# Fitting a minibinder to an Aha1 family protein

The site poses a problem of mixed chemistry: leucines, prolines and aromatic rings lie alongside histidines and negatively charged glutamates. A binder has to cover nonpolar surface while accommodating polar groups that would otherwise face water. The target is an Activator of Hsp90 ATPase 1 family protein from Galbibacter, possibly a single domain of it, and the binder is a helical protein of 69 residues. All structures and effects on binding here come from a prediction model, so they are plausible estimates and not measurements.

Target sequence: MSDNSVRLHRILTTSVEKVFRAFSDNDAYSSWISPYGHICTIDSREFKEKGSYKMAFKNFTTGNGHSFGGEFLEITKNKSITYTDRFDDPNLPGEILTTVEFKEVMCGMELTIHQTNIPEAIPAELCYLGWQECLDKLKRLVEPEITDM

Starting binder: SRVFSTKDLDDYSISDLAWAAYFFEHNPGLALRYWRLKTGSDDRERFYRELSEYLREVREVLAAKKAAQ

Structure prediction before any mutation:
Amino acid sequence: MSDNSVRLHRILTTSVEKVFRAFSDNDAYSSWISPYGHICTIDSREFKEKGSYKMAFKNFTTGNGHSFGGEFLEITKNKSITYTDRFDDPNLPGEILTTVEFKEVMCGMELTIHQTNIPEAIPAELCYLGWQECLDKLKRLVEPEITDM
Amino acid sequence: SRVFSTKDLDDYSISDLAWAAYFFEHNPGLALRYWRLKTGSDDRERFYRELSEYLREVREVLAAKKAAQ
């Protein structure tokens, strides 16, 4: 078991409820969770404790993709989410653990992401780069206040 | 290549090597950004050569470790 881990945080100028909904709403989640240049598709995603998910990223340039899945271990509405990431391939054992925390602050909310059990051969810096891309897309999704007339 | 690994490939577990091969193969954009940060270079032809060689080496070590089980 690897002890490789990353921790990131962002202050977003929006409500905890809106940011949490960006994780709980499957359409919203698939719009921001992939790295740049990749489309996310969801085969299934049951956003509840003990629920499972299966998703894929598809490279828009080449059309090639890869799939992954996992399980939700803990969900506390508007406060925290803990989930696993693994493959259905027995030759790729192990589970990456991700904990997301949502906290109200003066100017909006603080999002914290802590990811552990990352395989040692994957550099932490690469994981940070991937999260930075996803969080940039998340920011653009949740911070605008677009009203209908 | 030493850019994509901080230690001898023989020192990684079978699981770590399998994950590394999978991750770098499916995330070349992130791999390129990481490589640029480490090398300071924009030579994309060199990047692809080095990534291909790294993946080949990882797979060779992985196969050897599996054969030794």
């Amino acid at each position: 078991m690897s002890d490789n881990s990353v921790r990131l945080h962002r202050i977003l100028t929006t409500s905890v409820e809106k940011v949490f909904r960006a994780f709980s709403d499957n359409d919203a989640y698939s719009s921001w969770i992939s790295p740049y240049g990749h489309i996310c598709t969801i085969d299934s995603r049951e956003f509840k404790e003990k629920g499972s998910y299966k998703m894929a990223f598809k490279n828009f340039t080449t059309g090639n993709g890869h799939s992954f899945g996992g399980e939700f271990l803990e969900i506390t509405k508007n406060k925290s989410i803990t989930y696993t990431d693994r493959f259905d391939d027995p030759n790729l054992p192990g589970e990456i653990l991700t904990t997301v925390e949502f906290k109200e602050v003066m100017c909006g909310m603080e999002l914290t992401i802590h990811q552990t059990n990352i395989p040692e051969a994957i550099p932490a810096e690469l994981c940070y780069l991937g999260w930075q891309e996803c969080l940039d897309k998340l920011k653009r999704l949740v911070e605008p206040e677009i009203t209908d007339m | 290549s030493r850019v994509f690994s901080t230690k001898d490939l023989d020192d990684y577990s079978i699981s770590d090597l399998a994950w590394a091969a999978y991750f770098f193969e499916h995330n070349p954009g992130l791999a390129l950004r990481y490589w640029r940060l480490k090398t300071g270079s924009d030579d994309r032809e060199r990047f692809y050569r080095e990534l291909s060689e790294y993946l080949r080496e990882v797979r060779e070590v992985l196969a050897a470790k599996k054969a030794a089980q």

Each round edits the current lead, initially the starting binder, and is judged against it.

## Helix 2 and the loop before it

Round 1 makes the edit L37R in binder helix 2, where Leu37 rests against the target's Leu129. The edit is predicted to weaken binding and is dropped. Arg37 only grazes target Glu125, Leu129 and Gln132, and binder Lys7 loses its salt bridge to target Glu120. Here the arginine seems to give up a nonpolar contact without securing a charged partner.

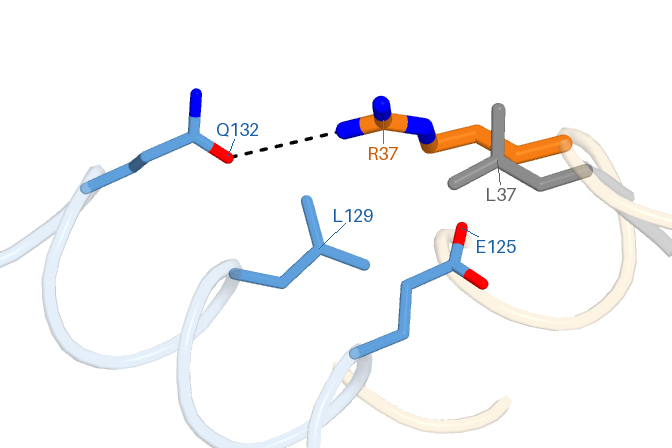
L37R near target Glu125, Leu129 and Gln132, with the old side chain gray, the new one orange and target residues blue. In every panel, a dashed line is a polar contact in that particular model; the text counts only contacts that most of the models share.

Round 2 tries N27F in the loop between binder helices 1 and 2, where Asn27 has no consistent contact with the target. The variant is a better predicted binder and becomes the current lead. Phe27 nestles against target Pro35, His38, Phe57 and His66, while binder Trp19 picks up target Ile96. A broad aromatic face probably suits this cluster of rings, covering surface that asparagine leaves unused.

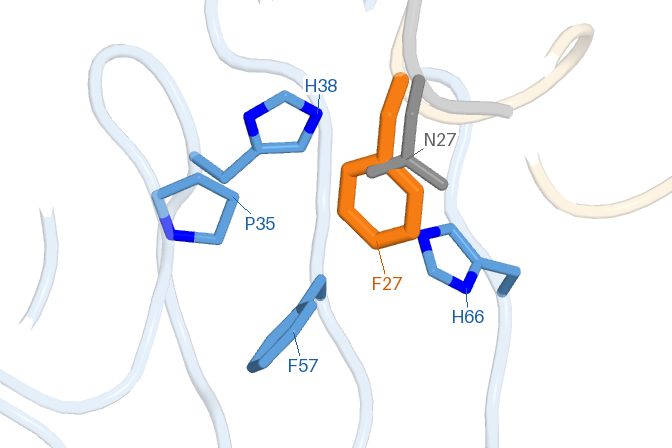
N27F with target Pro35, His38, Phe57 and His66.

## The nonpolar faces of helices 1 and 2

Round 3 introduces F24Y in helix 1, where Phe24 lies against target Pro123 and Leu126. The two designs score about level, so Phe24 stays. Tyr24 keeps Leu126 but loses Pro123, and its hydroxyl finds no hydrogen bond to the target. The ring appears to be what is useful here.

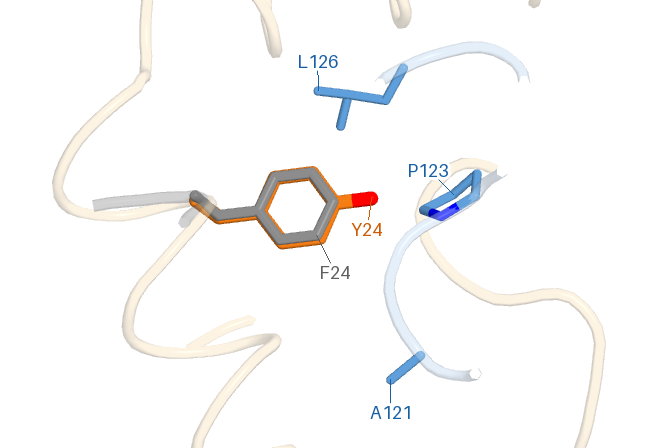
F24Y with target Ala121, Pro123 and Leu126.

In round 4 the edit is L30F. Leu30, in helix 2, touches target Pro35, Leu129, Gly130 and Glu133. By the model, the variant is far less likely to bind, and it is discarded. Phe30 loses Leu129, binder Arg33 loses its packing against target Leu129 and Glu133, and Trp19 leaves target Ile96. Glycine lets a side chain come close to the target helix, but a rigid ring may be too bulky for this spot.

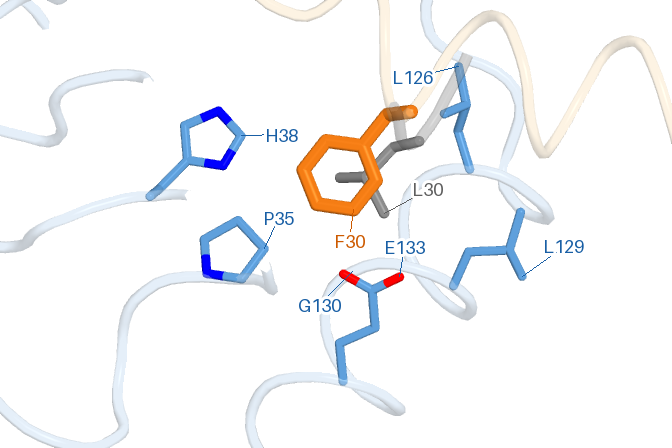
L30F among target Pro35, His38, Leu126, Leu129, Gly130 and Glu133.

Round 5 removes a hydroxyl from helix 1 with Y22F. Tyr22 hydrogen-bonds to target His66 and packs against both His66 and Phe87. This edit is predicted to strengthen binding and is carried forward. Phe22 gives up the hydrogen bond, keeps both packing partners and adds target Leu92, although Trp19 loses target Ile96. Nonpolar packing is likely worth more here than a hydrogen bond that must repay the cost of shedding water.

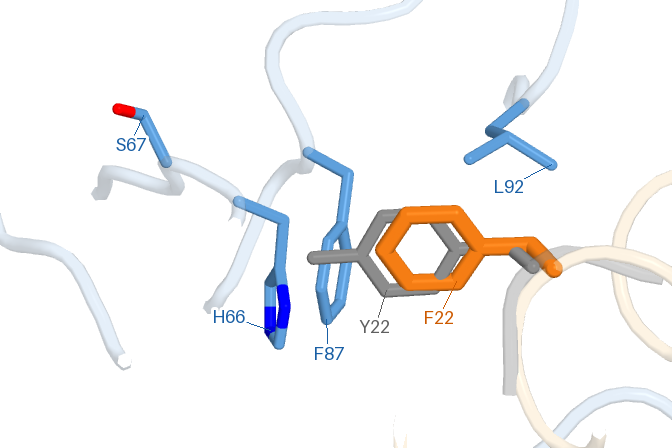
Y22F with target His66, Ser67, Phe87 and Leu92.

Round 6 combines K7A, F22Y and L37F. In the current lead, Lys7 forms a salt bridge with target Glu120, Phe22 contacts target His66, Phe87 and Leu92, and Leu37 meets target Leu129. The combination scores far below the lead and is set aside. Neither Ala7 nor Phe37 holds a contact, and binder Lys38 loses its salt bridge to target Glu125. Tyr22 hydrogen-bonds to target His66 and the Ser67 backbone but leaves Leu92. The lost salt bridges and packing could all contribute, so no single edit can take the blame.

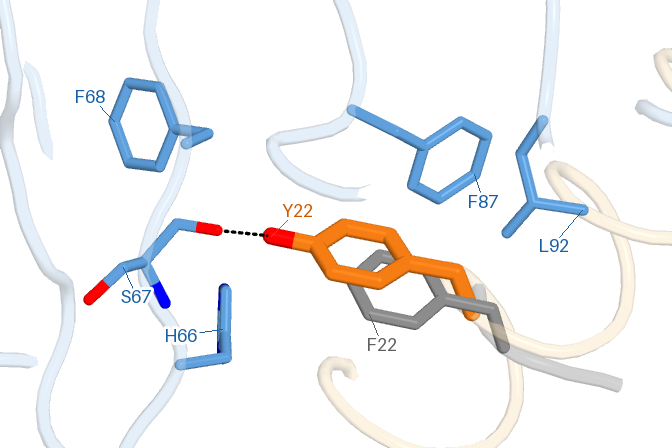
F22Y with target His66, Ser67, Phe68, Phe87 and Leu92.

## Helix 3, behind the interface

Round 7 makes V61M in binder helix 3, where Val61 makes no lasting contact with the target. The model finds the variant more likely to bind, and it takes over as the current lead. Met61 does not reach the target either. The differences appear in the binder's N-terminal loop: Thr6 gains a hydrogen bond to the target's Glu120 backbone and packs against its Pro123, and Lys7 packs against Glu120 as Tyr12 lets go of it. Methionine may alter the binder's internal packing and so reposition the loop, though the contacts do not show how.

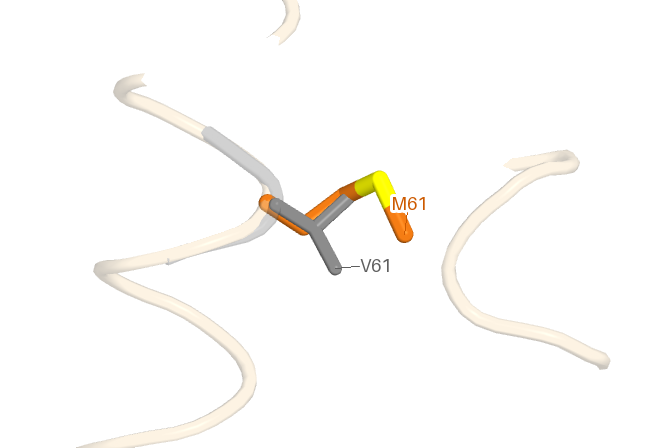
V61M, with no target residue near enough to be drawn.

## Across the target's Glu125–Glu133 helix and Asn91 loop

Round 8 applies L37R to this newer lead, in which Leu37 still contacts target Leu129. The result is a much poorer predicted binder and is not kept. Arg37 packs against Leu129 but forms no salt bridge, and Thr6 loses its hydrogen bond to target Glu120. As in round 1, an unpaired charge beside a nonpolar residue may be costly.

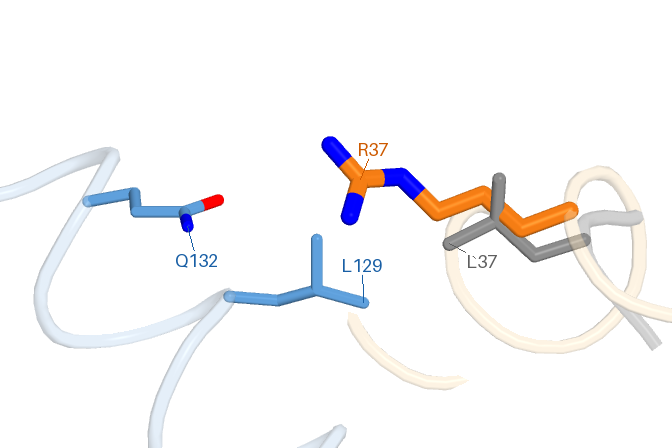
L37R with target Leu129 and Gln132.

Round 9 brings together D16N, A20P and L30Y. In helix 1, Asp16 sits near the like charge of target Glu120 and Ala20 just brushes target Ala121; Leu30 contacts target Pro35, Leu129, Gly130 and Glu133. The set is predicted to weaken binding greatly and is rejected. The model cannot place this binder reliably, so its contacts cannot be read. Proline within a helix and another large ring at position 30 are both plausible causes, and the effect of neutralizing Asp16 stays unknown.

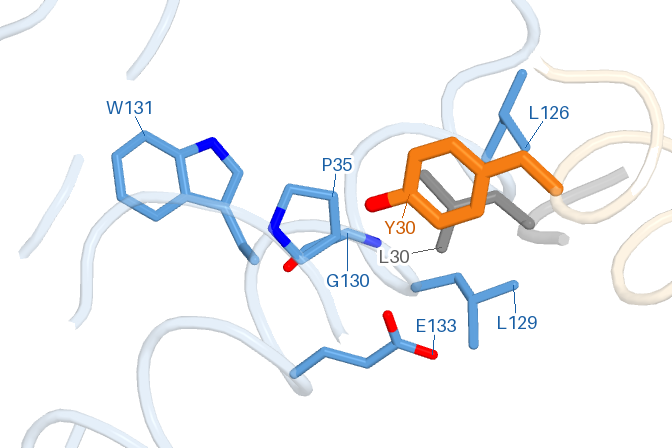
L30Y with target Pro35, Leu126, Leu129, Gly130, Trp131 and Glu133.

Round 10 tests L30N alone, replacing the leucine that sits among target Pro35, Leu129, Gly130 and Glu133. It scores far below the current lead, and Leu30 remains. Asn30 only skims target Leu126, Leu129, Gly130 and Glu133, and Phe27 loses target His38. Together with the ring substitutions, this suggests that the position needs both leucine's nonpolar character and its moderate size.

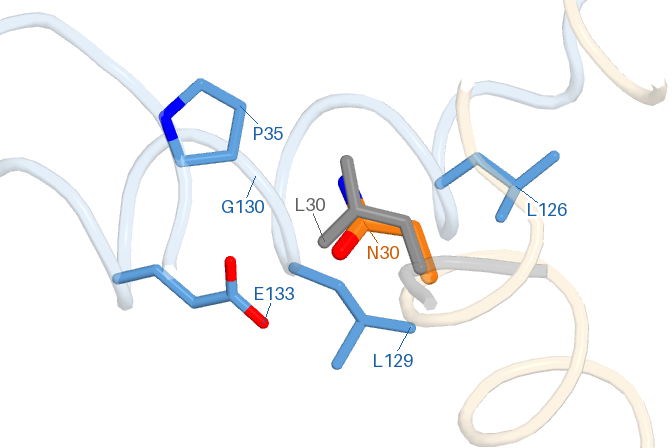
L30N with target Pro35, Leu126, Leu129, Gly130 and Glu133.

Round 11 combines A18N, F23I and L37R. In helix 1, Ala18 touches target Asn91 and Phe23 covers target Ile122 and Leu126, while Leu37 in helix 2 leans on target Leu129. The variant is more likely to bind, by the model, and all three edits enter the current lead. Asn18 keeps the Asn91 contact and adds a hydrogen bond to its backbone. Ile23 retains only Ile122, and binder His26 loses its packing against target His66. Arg37 now forms a salt bridge with target Glu125 while still packing against Leu129.

Since L37R alone is twice predicted to weaken binding, context seems to matter. The smaller residue at 23 might let the helices settle so that the arginine can pair, or the other edits might simply outweigh its cost. The credit belongs to the set.

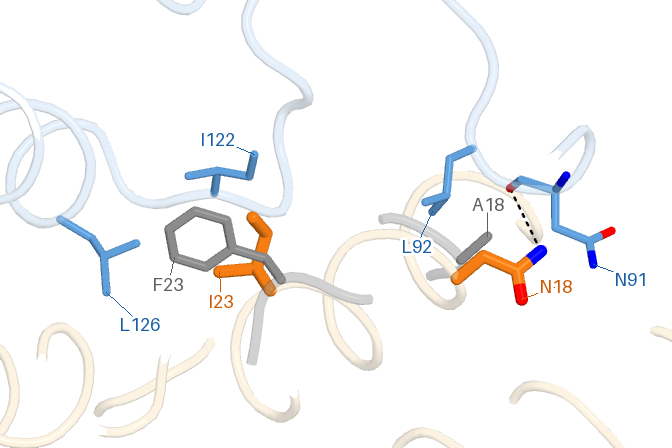
A18N and F23I with target Asn91, Leu92, Ile122 and Leu126.

## Facing the target's Glu120 loop

Round 12 makes Y12R in the binder's N-terminal loop, where Tyr12 lies against target Ala121. The variant is a far poorer predicted binder and is dropped. Arg12 makes only glancing contact with target Glu120 and Ala121. Thr6 loses its hold on target Glu120 and Pro123, and Lys7 its packing against Glu120; new contacts from Ile23 and His26 do not compensate. The tyrosine ring may brace the loop in a way that a flexible, charged chain cannot.

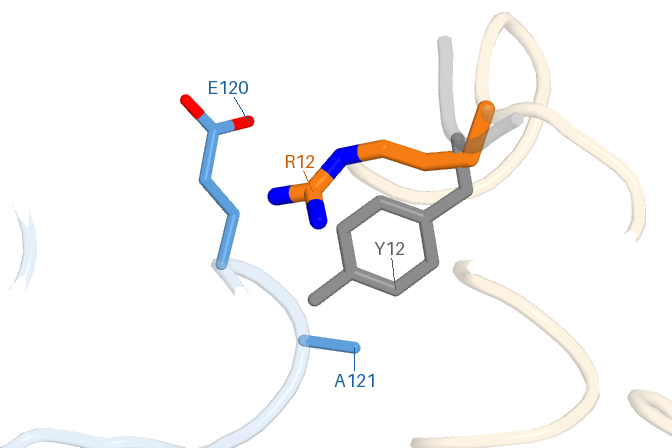
Y12R with target Glu120 and Ala121.

Round 13 tries D16P near the start of helix 1, replacing the aspartate whose negative charge lies close to target Glu120. The edit is predicted to weaken binding sharply, so Asp16 stays. Pro16 packs against Glu120 and the like-charge pairing is gone, but the same Thr6 and Lys7 contacts disappear. Proline's constrained backbone may disturb the junction of loop and helix, or the aspartate may help stabilize the helix's first turn.

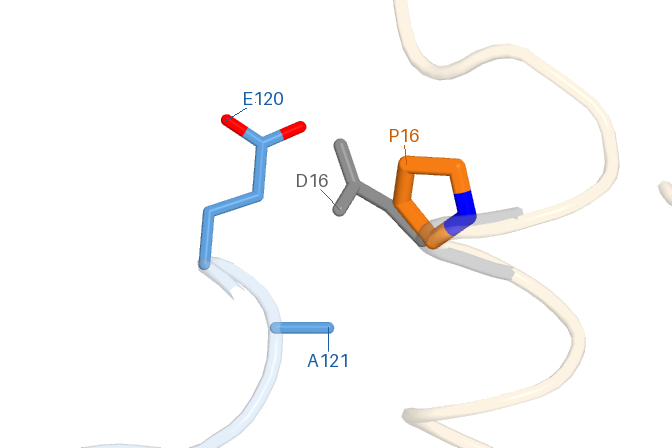
D16P with target Glu120 and Ala121.

## Side chains along the central contact surface

In round 14, F27I replaces the loop phenylalanine that contacts target Pro35, His38, Phe57 and His66. The model rates the variant much less likely to bind, and it is discarded. Ile27 does little more than brush His38, and the Thr6 contacts and Lys7 packing are lost again. With both asparagine and isoleucine scoring below phenylalanine, this patch probably needs the reach and flat face of a ring, beyond simple hydrophobicity.

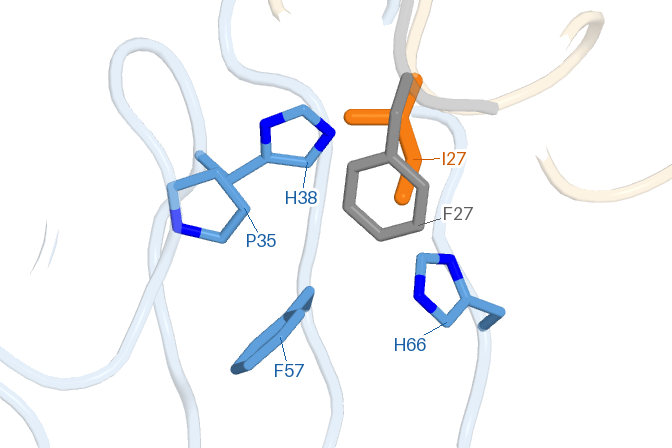
F27I with target Pro35, His38, Phe57 and His66.

Round 15 makes Y34F in helix 2, where Tyr34 spans target Pro123, Glu125 and Leu126. Predicted binding is essentially unchanged, and the lead keeps Tyr34. Phe34 has the same partners, with minor shifts elsewhere, which suggests that the hydroxyl contributes little.

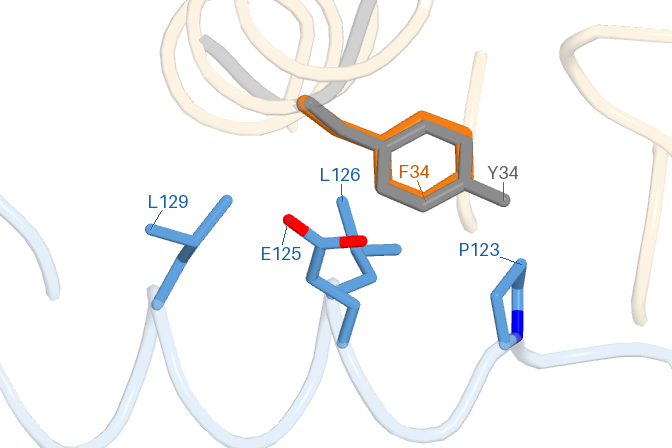
Y34F with target Pro123, Glu125, Leu126 and Leu129.

Round 16 shortens a helix 1 side chain with I23V; Ile23 contacts target Ile122. The variant is a comparable predicted binder, and Ile23 is retained. Val23 touches both Ile122 and Leu126, so either branched side chain appears to fill this space adequately.

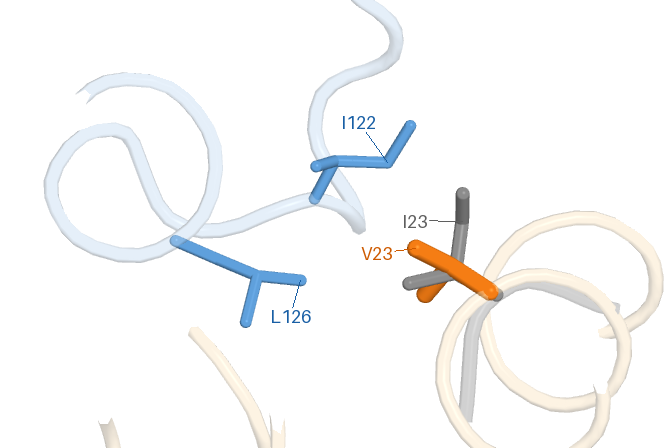
I23V with target Ile122 and Leu126.

## The binder's N-terminal loop

Round 17 introduces K7N, where Lys7 packs against target Glu120 and forms a salt bridge with it. The variant scores below the current lead and is not adopted. Asn7 has no stable target contact, and Thr6 comes away from target Glu120 and Pro123. Like alanine in round 6, asparagine lacks the length and charge that probably tether this loop to the glutamate.

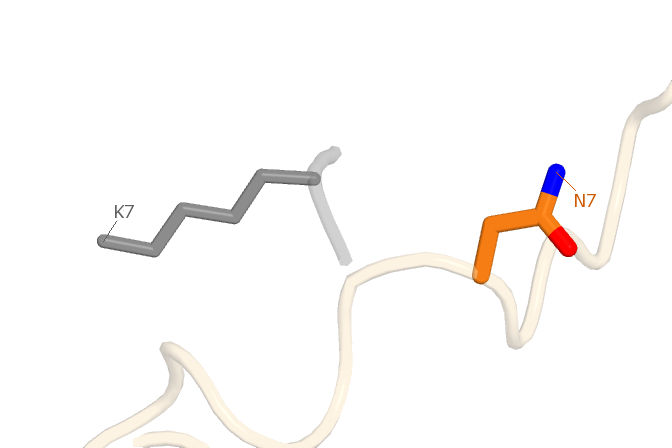
K7N, with the old binder laid onto the new pose and no target residue close enough to draw.

## What this target wants

The best design overall is the lead from round 11, carrying A18N, Y22F, F23I, N27F, L37R and V61M. It is a far better predicted binder than the starting design, and its interface is modelled with confidence.

Final binder: SRVFSTKDLDDYSISDLNWAAFIFEHFPGLALRYWRRKTGSDDRERFYRELSEYLREVREMLAAKKAAQ

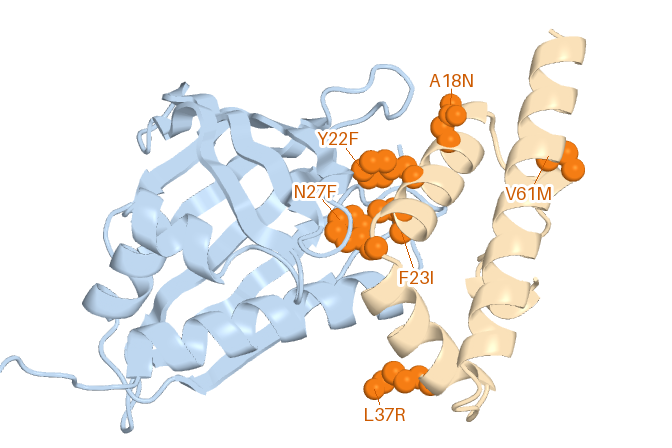
The final complex, with the target pale blue, the binder pale orange and side chains that differ from the start as orange spheres.

The predictions favor a nonpolar center with closely matched shapes. The binder does best with phenylalanine at 27, against the target's Pro35, His38, Phe57 and His66; phenylalanine at 22, against its His66, Phe87 and Leu92; and leucine at 30, over its Gly130. Binder Trp19 contacts target Phe87, Leu92, Pro119 and Ile122, though no round tests it. Binder positions 24 and 34 accept phenylalanine or tyrosine, and 23 accepts isoleucine or valine.

Around this center, the modelled interface pairs binder Lys7 with target Glu120, Arg33 with Glu133, and Arg37 and Lys38 with Glu125. Arg37 is favored only together with Asn18 and Ile23. Tyr12 and, indirectly, Met61 appear to support the N-terminal loop, whose grip on the target loosens in many lower-scoring variants.

The predictions argue against a ring or a small polar residue at binder position 30, a smaller side chain at 27, proline at 16, arginine at 12 and loss of the lysine at 7. They also suggest that a positive charge near this target's glutamates helps only when it is placed well enough to pair with one.